Biochemist: The site on UPF0235 protein GYA16_09815, from a Spirochaetota bacterium, mixes strands, glycine-containing loops and charges of both signs. How does a binder grip something so polar, when every group it buries must give up water?

The target sequence: MEECIITVKVIPKSSKNSAQLENGVLRIHLNAPPVDGKANKALVELLAEIVHVPKSSIEIVRGEKGRNKQIKIKGLNESIFMKRLEQYTNK

The starting design, an 87-residue minibinder: SNFNFENMSLKEMERFGRQIVNQLASLVGDDPELDKDLDEIMELIGQAVAKVKAEINTKEARKEAQKEFRKIERKRRRLIRKKRRQQ

Computed backbone of the complex, before any changes:
């Protein structure tokens, strides 16, 4: 019953979807348009890919309409989340 | 608020910064004015951590990071007061 809550800053109008951990701050670049939940869908899909969990395990719990979003991820803790993010950013 | 950075590792400092951000994000919700304040705090955290990384974790770099985190603490308190006035 592990889970973690993370905060991400979404940067729209990027050339591709990517995630970067910059000085402890998680930044998510999205190519998706910032309309009608498309950016949020792309965010969930990207995070699911990075940390190898089903999309259904990921929920935006705060900031759904803002650039700073709080995300709950079931099935892993923060330590594992950070390890998988680091593996993603190092490839 | 009485954290001492003298012996804190870079990884611990990054985690401390993320804890501040998580606390404030919970308060901000979807409020655009507070979300802008949170952006400023996140930038300051990033700058403080970057100084420690760039200066090879020296005692001087840690003193500057401590100074930046005092500024971050002042802005955190201001954000919390703004949220309380909206209630």

Structural biologist: It presents two helices and the loop between them. All the structures and binding changes here are computed by a model, with nothing measured. Each step is compared with the parent sequence, the best design so far.

Biochemist: Is predicted binding worse or better with E14Y/V21Q?

Structural biologist: Worse. In the binder's first helix, E14 rests against target N23 and G24, and V21 against target T7. The variant has no reliable placement, so its contacts are unknown. A bulky ring or a polar replacement for valine could each be responsible.

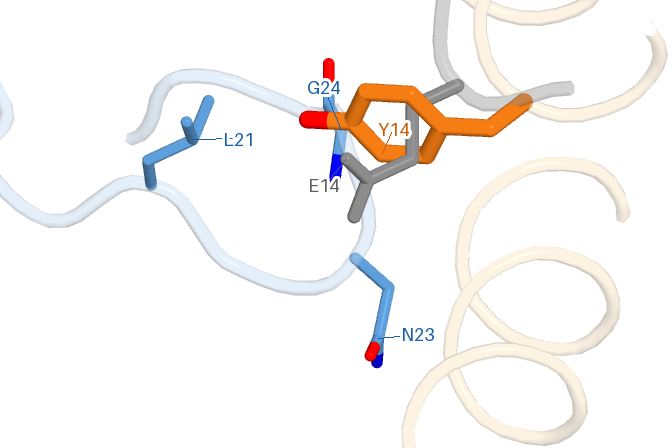
E14Y near target L21, N23 and G24, with the variant laid onto the earlier pose, the old side chain gray, the new orange and target residues blue. These views use one predicted model apiece and draw its polar contacts as dashes; the text goes by what most predictions agree on, which may be fewer bonds.

Biochemist: True or false: A25G/L38M would outperform the parent sequence.

Structural biologist: False, it is predicted to underperform. Binder A25 meets target T7, while L38, in the second helix, meets target N68. The new pose is uncertain, but glycine removes a methyl group and tends to loosen helices, and methionine is more flexible than leucine.

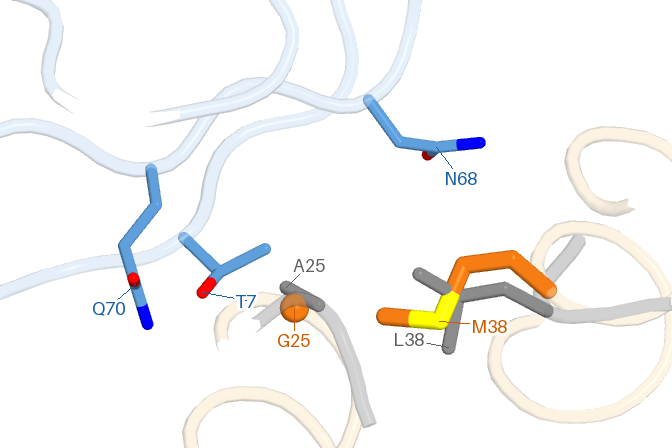
A25G/L38M with target T7, N68 and Q70.

Biochemist: How does R18E compare with the parent?

Structural biologist: It probably underperforms. R18, in the first helix, lies against target G24 and M82 and forms a salt bridge with target E78. No dependable pose emerges, but this lone change puts an acid where another acid awaits, so I infer that the positive charge matters.

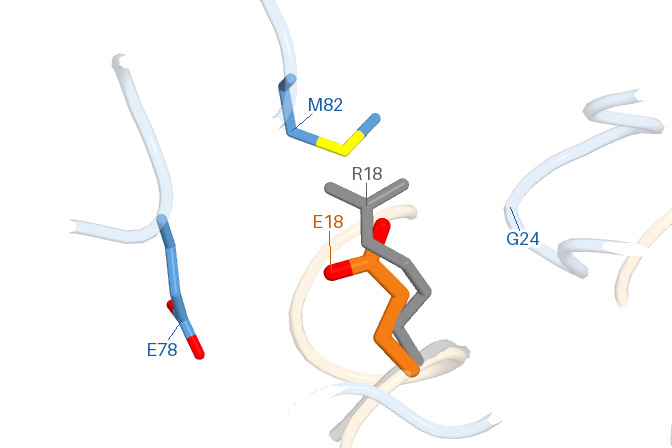
R18E with target G24, E78 and M82.

Biochemist: Does R18S/N22I make binding worse or better?

Structural biologist: Worse, in the prediction, with the placement unresolved. Serine lacks arginine's reach and charge. Binder N22 hydrogen-bonds to target T7 and the backbone of I5 and T7, while its own backbone bonds to Q70. Isoleucine has no amide to offer that strand, so either loss could matter.

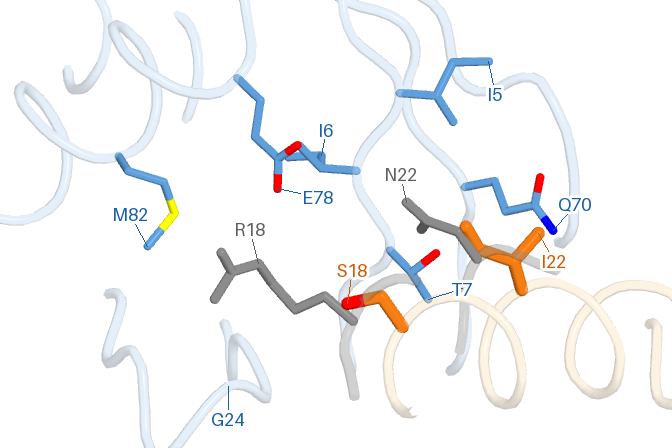
R18S/N22I with target I5, T7, Q70, E78 and M82.

Biochemist: True or false: A25G/D30N would beat the parent.

Structural biologist: False, it is expected to fall behind. D30, in the binder's loop, sits against target G63 and accepts hydrogen bonds from the backbone of E64 and K65. Neutral asparagine may do that less well, but the pose is unsettled, and A25G again removes the methyl beside target T7.

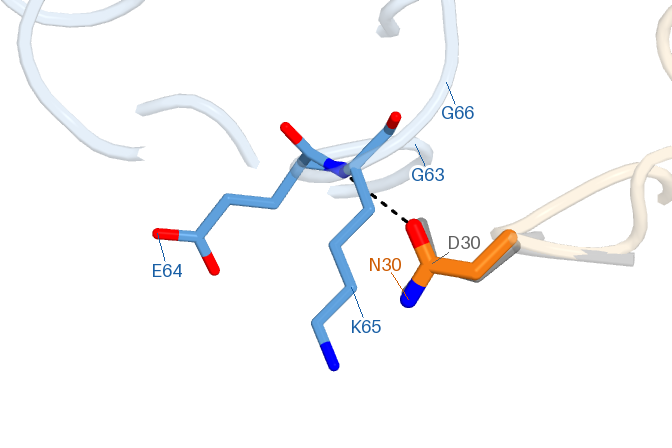
D30N beside target G63, E64, K65 and G66.

Biochemist: How would you evaluate G46V/V49N?

Structural biologist: It probably outperforms the parent. Both positions are in the second helix. G46 only grazes target N23, whereas V46 nestles against E22, N23 and V25. N49 keeps the old valine's contact with N23 and adds a hydrogen bond to its backbone. Binder R18 also gains a bond to the target's G24 backbone. Filling a gap and satisfying a polar group could both help, and both changes carry forward.

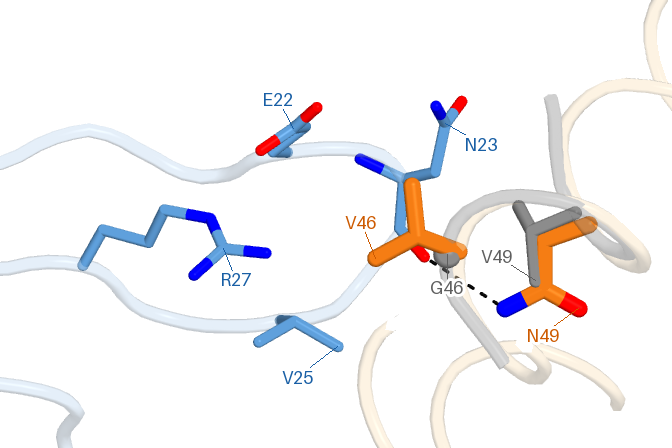
G46V/V49N with target E22, N23, V25 and R27.

Biochemist: Is binding worse or better with A25L/V28I?

Structural biologist: Far worse, as modelled. Both changes enlarge first-helix side chains: A25 already touches target T7, while V28 has no persistent partner. Leucine may crowd the strand, though without a trustworthy pose I cannot single it out.

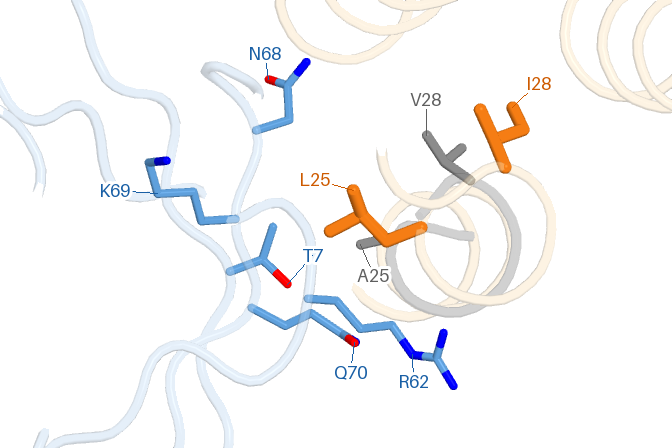
A25L/V28I with target T7, R62, N68 and Q70.

Biochemist: True or false: E14D/M42Y would outperform the parent sequence.

Structural biologist: False, it is predicted to do far worse, and its position is unclear. Aspartate shortens the side chain reaching target N23 and G24. M42, in the second helix, just brushes target K9, V25 and N68, and a rigid ring may not fit there.

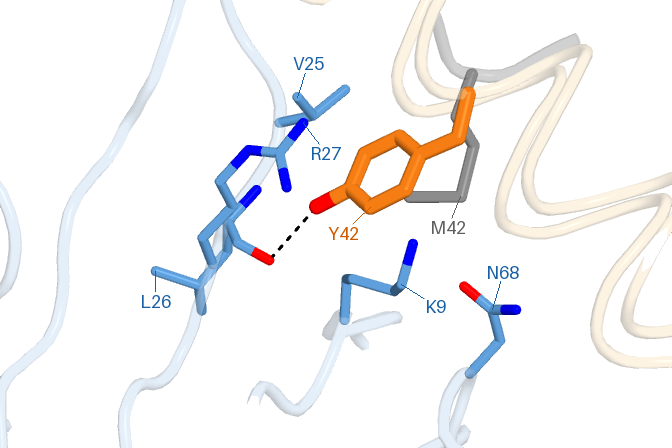
M42Y with target K9, V25, R27 and N68.

Biochemist: What is your assessment of S26Y/D39L?

Structural biologist: It probably underperforms by a wide margin. In this parent, binder S26 skims target Q70, while D39 forms a salt bridge with target K9 and hydrogen-bonds to N68. Leucine can do neither, and tyrosine adds considerable bulk. The model cannot place the variant securely.

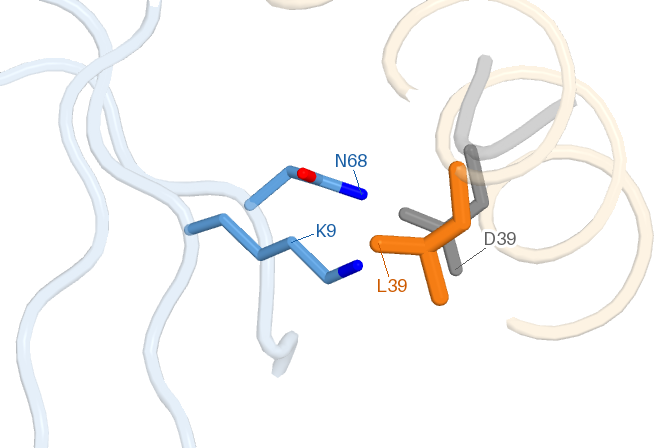
D39L with target K9 and N68.

Biochemist: Worse or better with A50G/N57G?

Structural biologist: Better, by prediction, so both changes stay. Binder position 50 scarcely meets target N23 before or after, and loop position 57 has no steady partner either way. Elsewhere, binder D30 gains contact with target K65, and V46's backbone bonds to target N23. The glycines might let the binder settle differently, but their own contacts do not explain the gain.

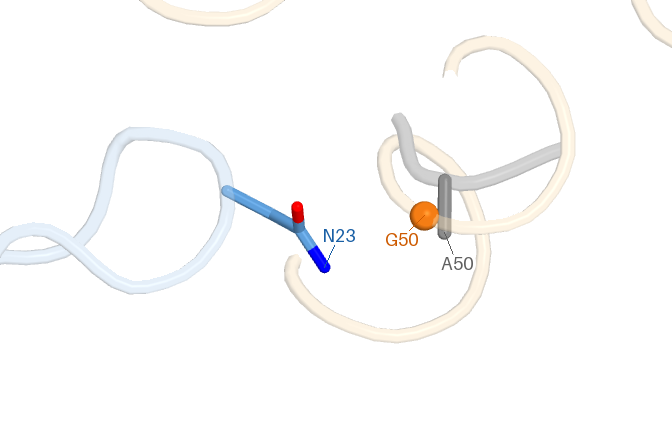
A50G beside target N23.

Biochemist: True or false: E43D/V46G would improve on the parent.

Structural biologist: False, the model puts it far behind. Binder D43 retains the salt bridge that E43 makes with target R27. G46 keeps the backbone bond to target N23 but loses valine's snug fit against E22, N23 and V25. That loss is the likelier cause, although the shorter acid may contribute.

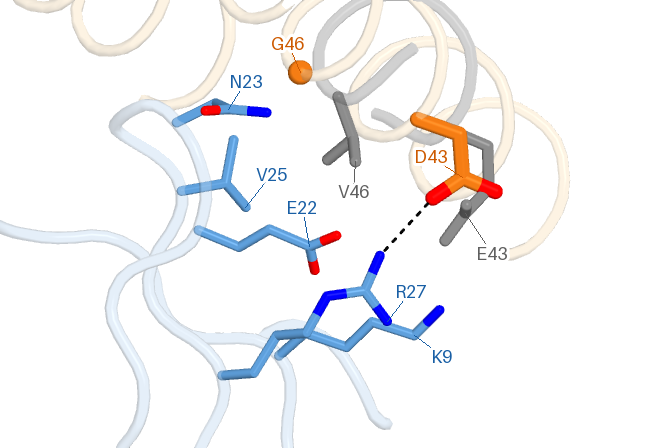
E43D/V46G with target E22, N23, V25 and R27.

Biochemist: How does D30A/E43R fare?

Structural biologist: It probably underperforms. Binder A30 gives up aspartate's contacts with target G63 and K65 and its bonds to the E64 and K65 backbone. R43 loses the salt bridge to target R27, whose charge it now shares. Neither finds a lasting replacement partner, which suggests that one or both acids are useful.

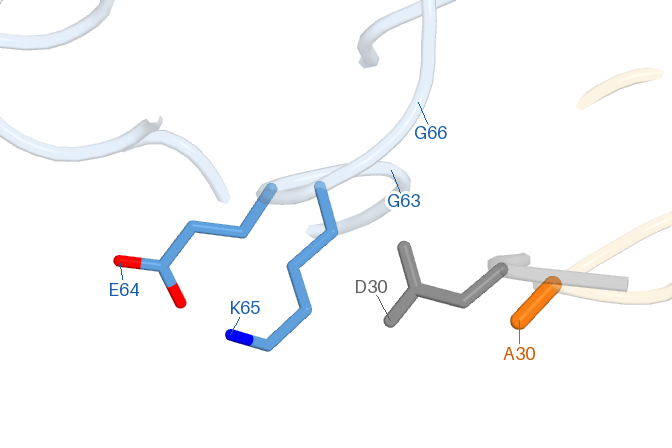
D30A beside target G63, E64, K65 and G66.

Biochemist: Is binding worse or better with L38Y/G50N?

Structural biologist: Predicted to be far worse, with no convincing pose. Binder L38 lies against target N68, and G50 is at the fringe of target N23. Both replacements need more room, so crowding is plausible at either.

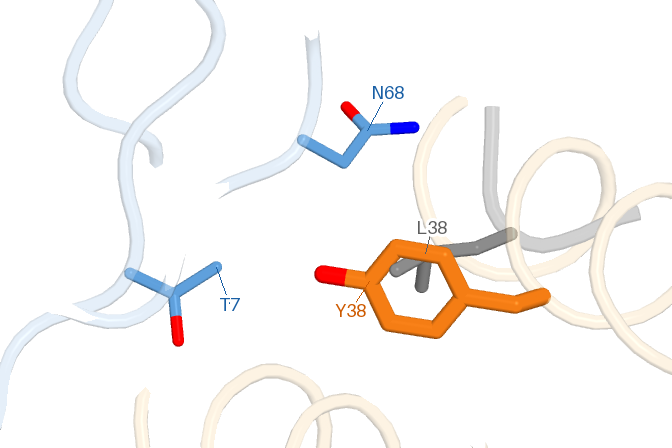
L38Y with target T7 and N68.

Biochemist: True or false: R18V/M42V would outperform the parent.

Structural biologist: False, it is expected to trail badly. Valine cannot reproduce R18's salt bridge to target E78 or its side-chain hydrogen bonding, and it shortens M42, already only lightly touching the target. Valine also suits helices less well than either. The variant's actual contacts remain uncertain.

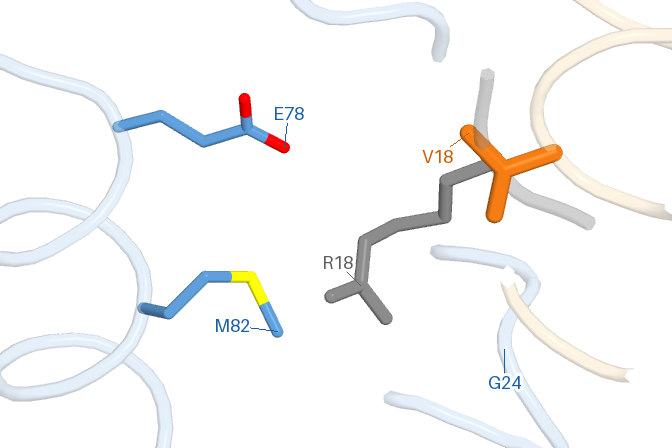
R18V with target G24, E78 and M82.

Biochemist: How do you rate T58S?

Structural biologist: It probably outperforms the parent, and it is kept. This binder loop position loses a methyl group, but neither threonine nor serine consistently touches the target. The contacts leave the result unexplained.

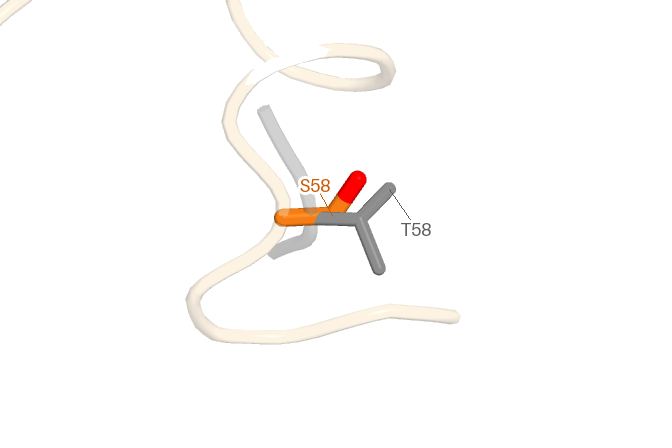
T58S, with no target residue close enough to be drawn.

Biochemist: Does E14L/S26Q leave binding worse or better?

Structural biologist: Worse, as computed. Binder L14 still meets target N23 and G24. Q26 leans on target R62, but the bond from S26's backbone to R62 disappears. So do this parent's salt bridges from binder K11 to target E86 and binder R15 to target E78, and R18's bond to the G24 backbone. The first helix may have shifted.

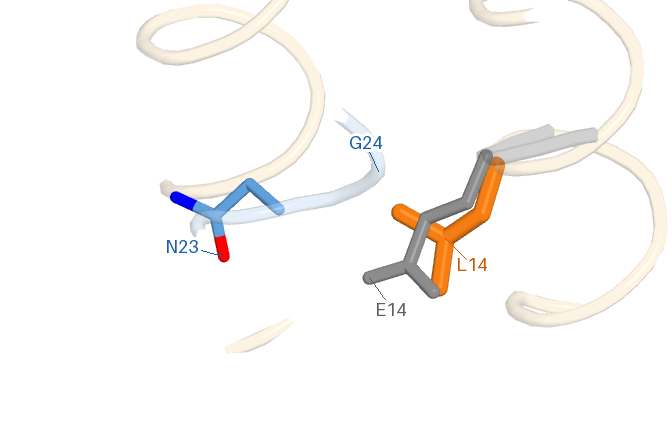
E14L with target N23 and G24.

Biochemist: True or false: E14R/M42W would surpass the parent sequence.

Structural biologist: False, it is predicted to be far worse. Binder R14 keeps glutamate's contacts and adds a hydrogen bond to target N23. W42 spreads across target T7, V8, K9, V25 and N68, far beyond methionine's light touch. Yet the K11 and R15 salt bridges vanish, as does D30's close contact with target K65. Tryptophan may prop the surfaces apart, or arginine may disturb its positively charged neighbors.

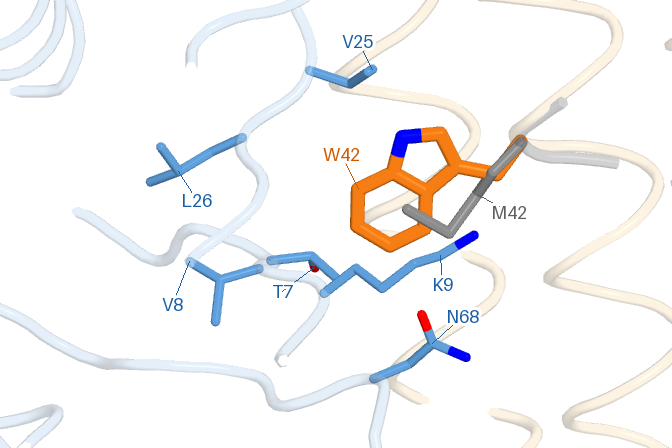
M42W with target T7, V8, K9, V25 and N68.

Biochemist: And your evaluation of R18M/L38F?

Structural biologist: It probably underperforms heavily. Binder M18 touches target L21, G24 and M82 but loses the E78 salt bridge and the G24 backbone bond. F38 meets target N68, as leucine does. Binder N22, S26 and M42 gain interactions with target I6, Q70 and V25, respectively, while E14 loses G24, R15 loses E78, and D30 loses its E64 backbone bond. The new contacts seem not to repay the polar ones lost.

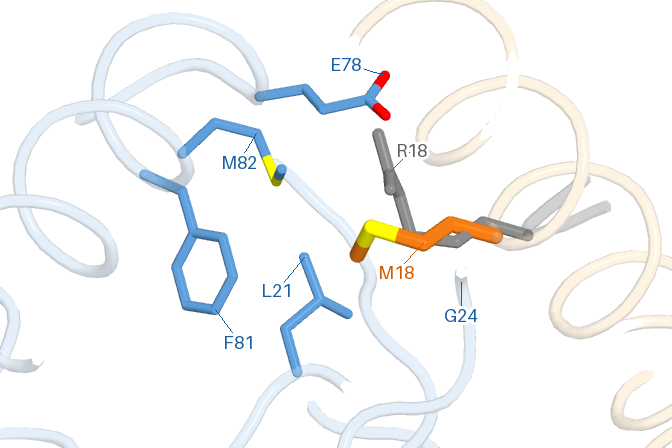
R18M with target L21, G24, E78 and M82.

Biochemist: Which design comes out best overall?

Structural biologist: The one carrying G46V/V49N/A50G/N57G/T58S. It is predicted to bind far better than the start, with a confidently modelled interface.

Its sequence: SNFNFENMSLKEMERFGRQIVNQLASLVGDDPELDKDLDEIMELIVQANGKVKAEIGSKEARKEAQKEFRKIERKRRRLIRKKRRQQ

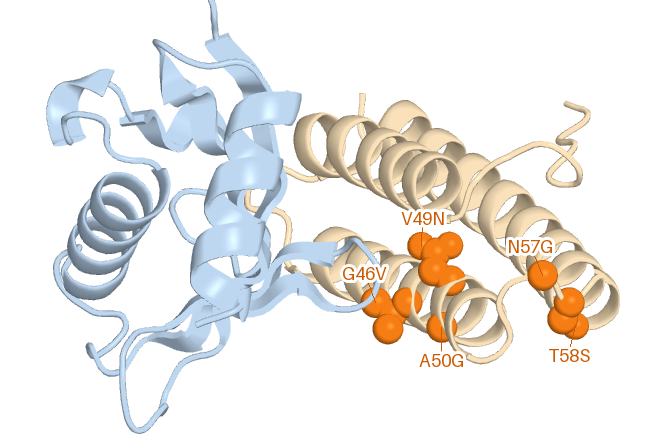
The final complex, with the target pale blue, the binder pale orange and side chains that differ from the start as orange spheres.

Biochemist: So what does this target want from a binder?

Structural biologist: The predictions favor matched charges: binder K11, R15 and R18 facing target E86 and E78, and binder D39 and E43 facing target K9, R67 and R27. R18 has the most direct support. They also favor hydrogen bonds to exposed target backbone, from binder N22 at the strand, D30 and D35 around target residues 64 to 67, and N49 at N23. Modest nonpolar side chains complete the fit: binder V21 and A25 at target T7, L38 at N68, and V46 at E22, N23 and V25. The glycines at 50 and 57 and serine at 58 accompany gains without a clear mechanism.

The predictions argue against stripping those charges, replacing E14, altering the size of A25, or adding aromatic bulk at 26, 38 or 42. Most of that evidence comes from paired changes, so individual blame is tentative, but extra contact at one position can evidently coincide with a poorer modelled interface overall.